The target is a SpoIIAA-like protein from Lachnospiraceae. Its binding site combines a strand, adjoining loops and a helix, offering both hydrophobic and charged side chains to a 78-residue minibinder.

Target sequence: MKIIPKEDLIVRESMSLFFGGGEIWFEQLDALSIHKDIILDKFMKDMETIKRPSSPALIGINLDETFVNKEIADTIISNLSQASQFVRKVVFVGLDSKGKKQMKKSIDNNLVPIRFVYTFINDYELAKEWLVNIE

Starting binder sequence: MSLEGMKRVMAEYGYDLRVTPLSREEVLIEIRFRNREGKPRVARMRAPSTLEDILFSLYDFFGTNREVQRRLEALLPQ

Co-folded model of the target and the binder:
Amino acid sequence: MKIIPKEDLIVRESMSLFFGGGEIWFEQLDALSIHKDIILDKFMKDMETIKRPSSPALIGINLDETFVNKEIADTIISNLSQASQFVRKVVFVGLDSKGKKQMKKSIDNNLVPIRFVYTFINDYELAKEWLVNIE
Amino acid sequence: MSLEGMKRVMAEYGYDLRVTPLSREEVLIEIRFRNREGKPRVARMRAPSTLEDILFSLYDFFGTNREVQRRLEALLPQ
């Protein structure tokens, strides 16, 4: 895991992409290193967009080069679960084995069972293809 | 940093970039390519009209593709 000083962070805006007949939201939480407060603040601000009725139901969450602990995973999962009427598929991108395990644990332990389908894909092009696959 | 430079970088990797104004402050970015299975694809996204915002949108489109991302970063001033 790369440690990036706080003053060197670049927090990029998340975006919508029309692809393969669907609309995808890319939540850009990558390259935020160990800076939990920045990660959580960015995600919580973007959740206001994700919860809107016109929001994309296909979500890619880029966590490459971002440390994911229990608090981060729980925050992501609880908020996506609470917004389940707006979320159909989620792909988590860039997680190492420890981050994948933590995310799975947060999903399994969430008080309300998730209603979205999810997977882990560390290749962004393949993640987009998975999101728009209607199978 | 120029739009033509971005088009050249993307074309080296098989991505056809087109940027169309939607207003004075917003553009439509279209990226045509063949995916790894050879299927034709078109990706569309909106961005603010500054060259930097367009560049960041392309950078984000190529997430996890560090080779293309580095080539796009090289277009930044300095």

The target's strand segment from M15 to F19 lies against the binder's third strand, while the target's helix from Y124 to V132 presents the acidic E125 and E129. Nearby target loops contribute R12, D64, E65 and D123. Binding has not been measured, and every structure and outcome described here is a computational prediction.

## Step 1: positions 45 and 60

In comparison to the starting design, the binder carrying M to F at position 45 and D to S at position 60 shows a predicted gain in affinity. In the third strand, F45 rests against target M15 and L17, as methionine did. In the second helix, S60 only grazes target R12, M15 and Q28, giving up the aspartate's packing and its salt bridge to R12. Binder R36 also loses contact with target E125. A better hydrophobic fit or the removal of a confined charge may outweigh these losses, but neither substitution is isolated. Both are carried forward.

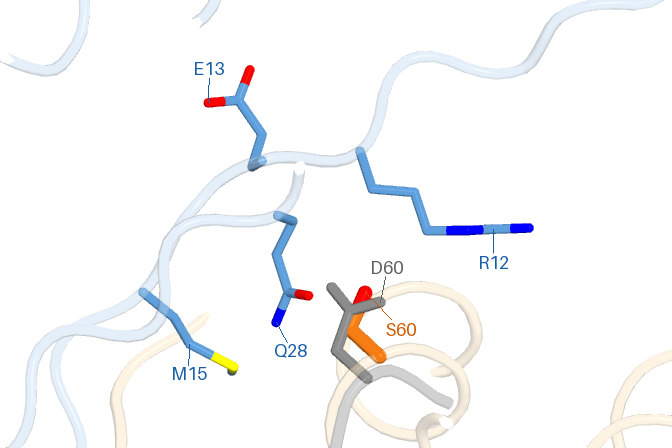
D to S at binder position 60, with the old side chain gray, the new one orange and target R12, E13, M15 and Q28 blue. In every panel, a dashed line is a polar contact in that particular model; some don't hold up in repeat predictions, and the text doesn't count them.

## Step 2: position 66

R to E at position 66 leaves the design a weaker binder in the prediction. From the third helix, R66 forms salt bridges with target D64 and E65; glutamate loses them, and like charges probably repel. Binder Y15 and T64 also lose contacts, and renewed pairing of binder R36 with target E125 evidently does not compensate. Arginine stays.

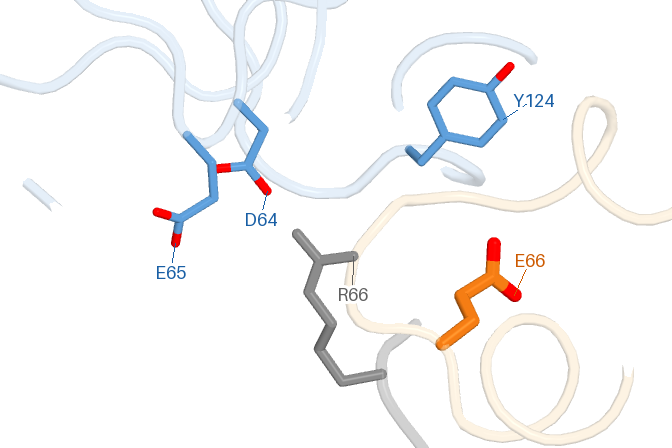
R to E at binder position 66, with target D64, E65 and Y124.

## Step 3: position 44

With R to K at position 44, the complex is likely about as tight as with the best design so far. Both residues hydrogen-bond to target F18 backbone to backbone, a strand pairing that needs no particular basic side chain. The substitution is not kept.

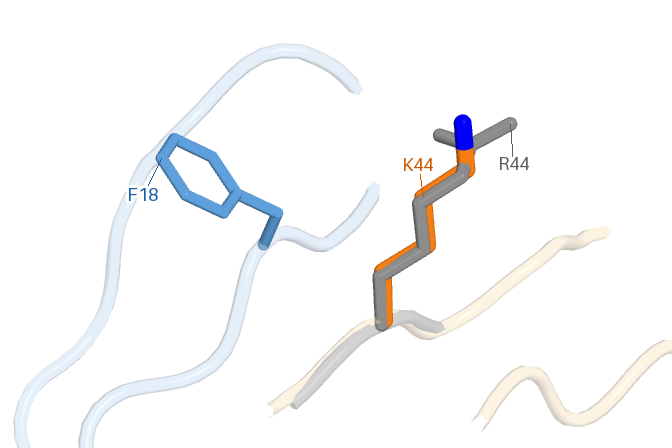
R to K at binder position 44, with target F18.

## Step 4: positions 41 and 64

Given R to Y at position 41 and T to V at position 64, the design is predicted to bind far more loosely. In the third strand, Y41 keeps the arginine's contact with target F19 but cannot form its salt bridge to E129. In the binder's loop, V64 loses threonine's packing against target D64 and Y124 and its hydrogen bond to the Y124 backbone. Either loss may matter, despite new backbone hydrogen bonds elsewhere. Both substitutions are dropped.

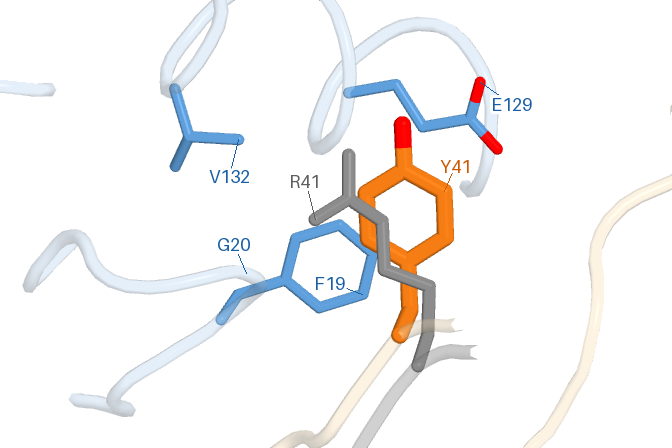
R to Y at binder position 41, with target F19, G20, E129 and V132.

## Step 5: positions 63 and 64

Relative to the best design so far, the binder carrying G to Q at position 63 and T to R at position 64 shows a large predicted loss of affinity. The variant cannot be placed reliably, so its contacts are unknown. The original loop lies near target N62 and Y124, where longer side chains may not fit. Neither is retained.

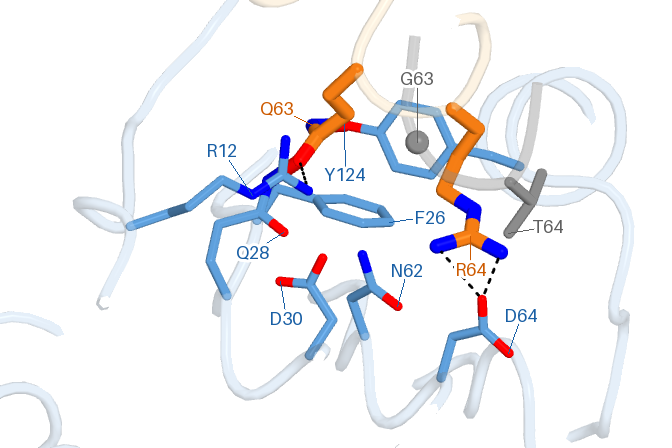
G to Q at binder position 63 and T to R at 64, with target R12, Q28, N62, D64 and Y124.

## Step 6: position 56

F to I at position 56 leaves a binder predicted to be about equally good. The phenylalanine, in the second helix, has no consistent target contact. Isoleucine reaches target R12, and binder S60 gains a hydrogen bond to that residue, but these additions appear to count for little. F56 remains.

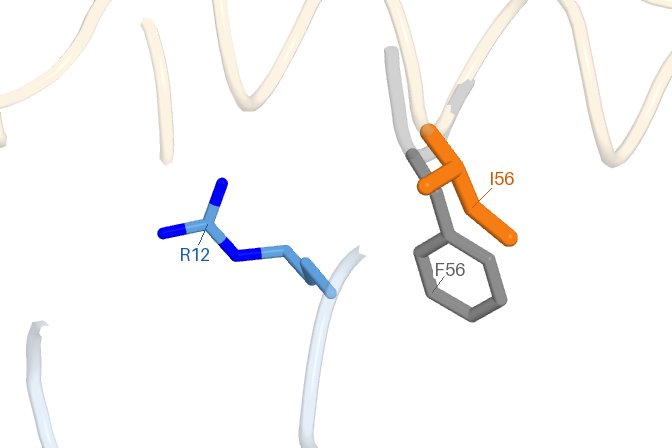
F to I at binder position 56, with target R12.

## Step 7: positions 15 and 33

The complex bearing Y to L at position 15 and F to M at position 33 is likely much looser. Leucine in the binder's loop cannot replace tyrosine's hydrogen bond to target E125, while M33 in the second strand preserves contact with target F19. Binder T64 also loses its hydrogen bond, and R66 its salt bridge to target D64. The damage may therefore be distributed, and both substitutions are discarded.

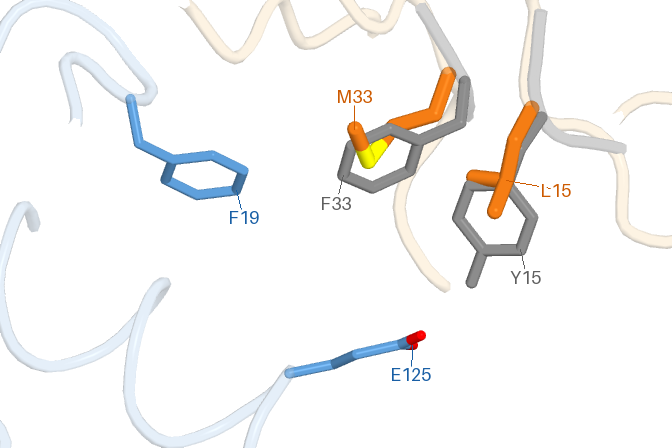
Y to L at binder position 15 and F to M at 33, with target F19 and E125.

## Step 8: positions 60 and 64

With S to W at position 60 and T to F at position 64, the design is expected to hold the target far more loosely. W60 meets target M15, L17, F26 and Q28, and F64 meets N62, V93 and Y124. However, the threonine's hydrogen bond disappears, binder F45 leaves target M15, and binder F61 no longer packs against K128. The bulky rings plausibly displace existing contacts, and neither is kept.

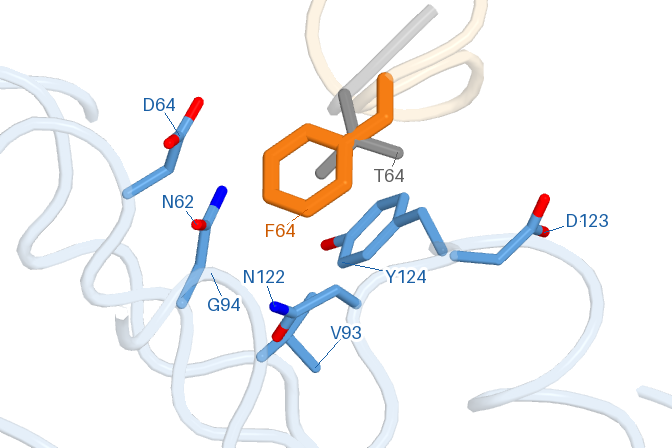
T to F at binder position 64, with target N62, D64, V93 and Y124.

## Step 9: positions 36 and 43

Compared with the best design so far, the binder carrying R to F at position 36 and A to Q at position 43 shows a steep fall in predicted affinity. No dependable arrangement emerges. Phenylalanine cannot reproduce the loop arginine's salt bridge to target D123, and glutamine may crowd target L17 and F19, which the strand alanine only brushes. Both original residues stay.

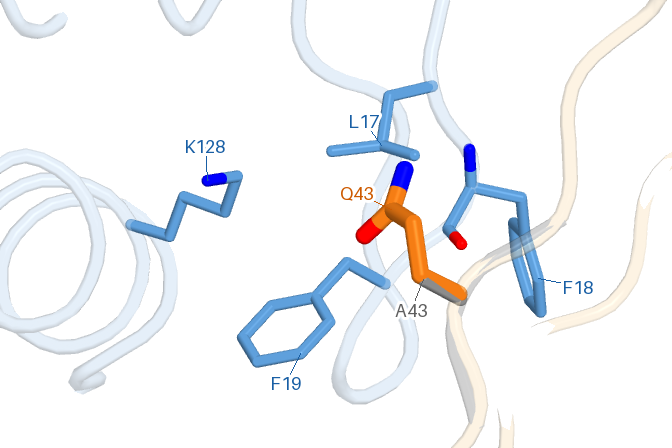
A to Q at binder position 43, laid onto the earlier design's pose, with target L17, F18, F19 and K128.

## Step 10: positions 35 and 63

N to R at position 35 and G to Y at position 63 leave a much weaker binder by prediction, with its placement uncertain. N35, in the second strand, originally hydrogen-bonds to target E129. Arginine suits that charge but may be too long, or tyrosine may overfill the glycine's space near target N62 and Y124. The pair is discarded.

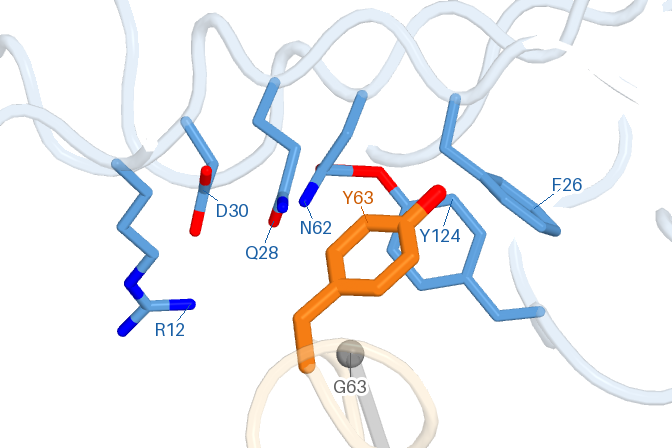
G to Y at binder position 63, with target R12, F26, Q28, N62 and Y124.

## Step 11: positions 45 and 56

With F to T at position 45 and F to A at position 56, the complex is likely little different. T45 keeps contact with target M15 and exchanges L17 packing for a hydrogen bond to the S16 backbone, while A56 makes no lasting target contact. Binder A43 now meets L17 and S60 gains contacts, perhaps offsetting hydrogen bonds lost by binder Y15 and T64. Both phenylalanines remain.

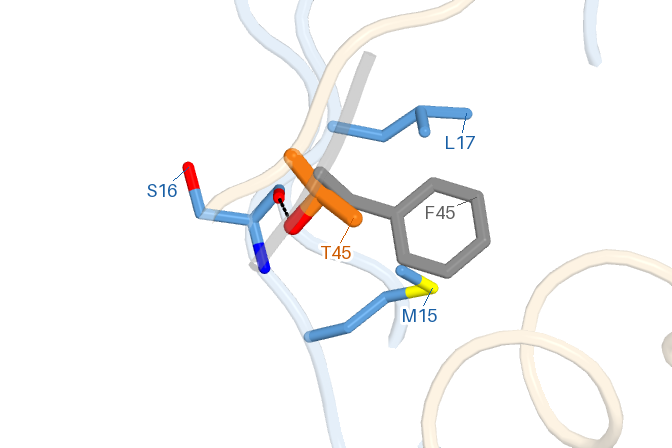
F to T at binder position 45, with target M15, S16 and L17.

## Step 12: positions 44 and 63

Carrying R to I at position 44 and G to S at position 63, the design is predicted to bind far more loosely and has no trustworthy placement. Isoleucine could in principle preserve backbone pairing with target F18. Suspicion thus falls on losing glycine, whose flexibility the loop may need, although every substitution there has had a partner. Neither is carried forward.

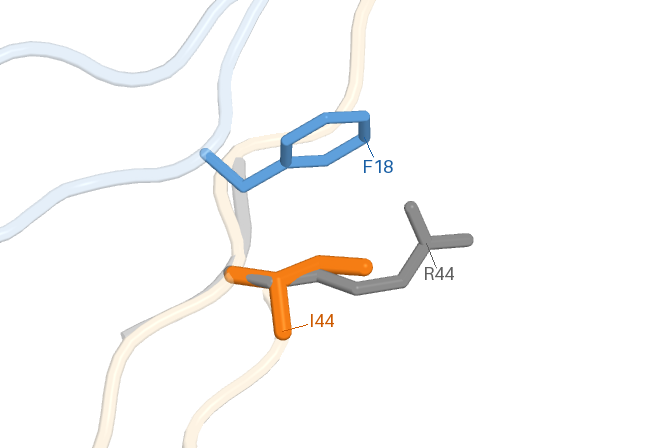
R to I at binder position 44, laid onto the earlier design's pose, with target F18.

## Step 13: position 41

Against the best design so far, the binder carrying R to K at position 41 shows a large loss of computed affinity. Lysine retains both the contact with target F19 and the salt bridge to E129, so local contacts do not explain the result. Binder T64 loses its hold on target Y124, suggesting that arginine's longer, flat-ended side chain helps position the whole binder. R41 stays.

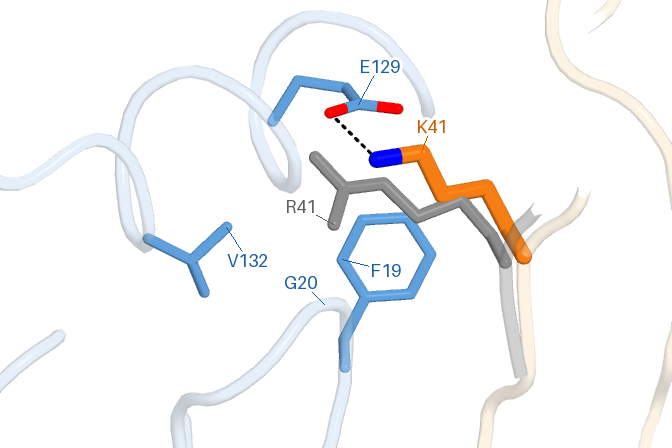
R to K at binder position 41, with target F19, G20, E129 and V132.

## Step 14: positions 45 and 56

F to L at position 45 and F to M at position 56 leave an about equally good binder in the prediction. L45 covers target M15 and L17 as phenylalanine does, and M56 adds contact with target R12. An aromatic ring appears unnecessary at either position, but the substitutions are not adopted.

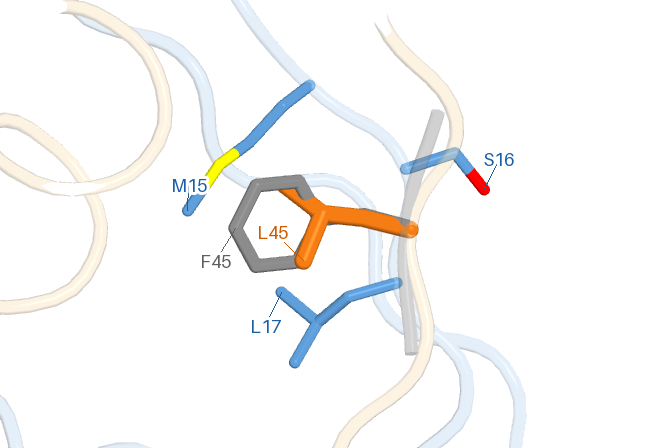
F to L at binder position 45, with target M15, S16 and L17.

## Step 15: positions 44 and 61

The complex bearing R to P at position 44 and F to L at position 61 is likely far looser, and its geometry is unresolved. Proline lacks the backbone amide hydrogen and may disrupt pairing with target F18. Leucine, in the second helix, may fill the space against target L17 and K128 less well than phenylalanine. Both are dropped.

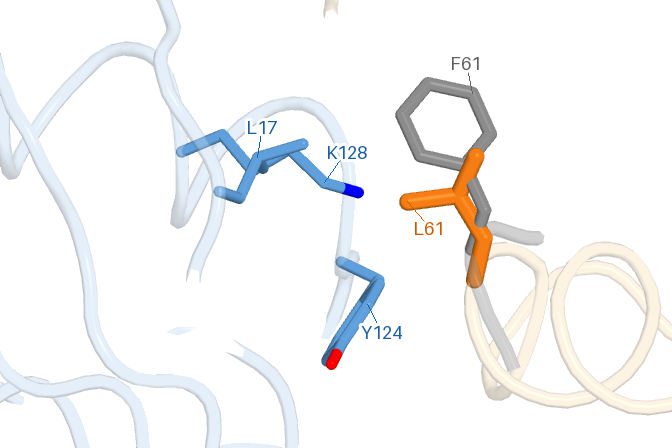
F to L at binder position 61, laid onto the earlier design's pose, with target L17, Y124 and K128.

## Step 16: position 73

With E to L at position 73, the design is predicted to bind more tightly. Neither residue makes sustained target contact from the third helix, but binder F56 now lies against target I10 and R12, and S60 hydrogen-bonds to R12. Similar R12 contacts brought no clear gain in step 6, so they are an incomplete explanation; leucine may also steady the binder's fold. The substitution is kept.

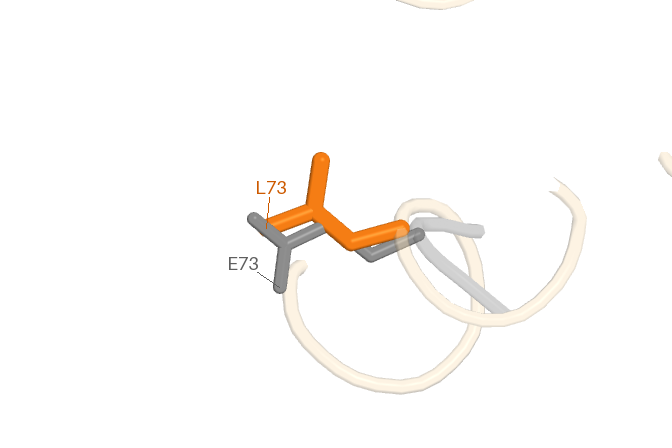
E to L at binder position 73, with no target residue close enough to be drawn.

## What the target asks of a binder

The best design overall combines F45, S60 and L73. It is predicted to bind far more strongly than the starting design, with a confidently modelled interface.

Final binder sequence: MSLEGMKRVMAEYGYDLRVTPLSREEVLIEIRFRNREGKPRVARFRAPSTLEDILFSLYSFFGTNREVQRRLLALLPQ

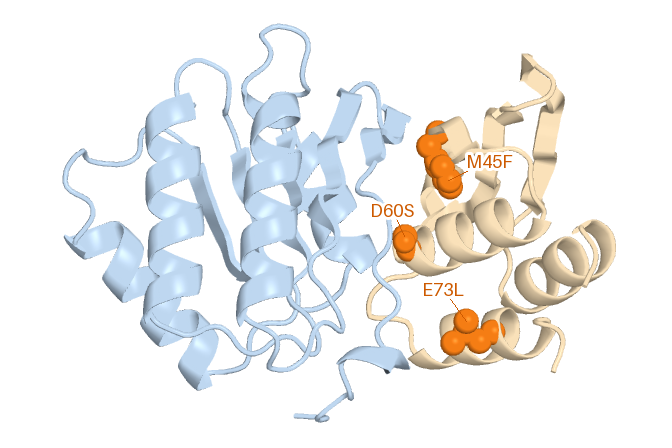
The final complex, with the target pale blue, the binder pale orange and side chains that differ from the start shown as orange spheres.

The predictions favor a binder that pairs its backbone at position 44 with target F18 and covers target M15, L17 and F19 with hydrophobic residues at 33, 45 and 61. Around this core, the clearest preferences are arginine at 41, facing target E129, and a positive charge at 66, facing target D64 and E65. Steps with paired substitutions suggest, less directly, keeping binder Y15, N35 and R36 for target E125, E129 and D123, a small residue at 43, and G63 and T64 beside target Y124.

Binder positions 45 and 56 appear tolerant, serine is suitable at 60, and leucine is favored at 73, away from the interface. The predictions argue against an acid at 66, even a conservative lysine at 41 and, more tentatively, proline at 44 or added bulk at 60, 63 and 64.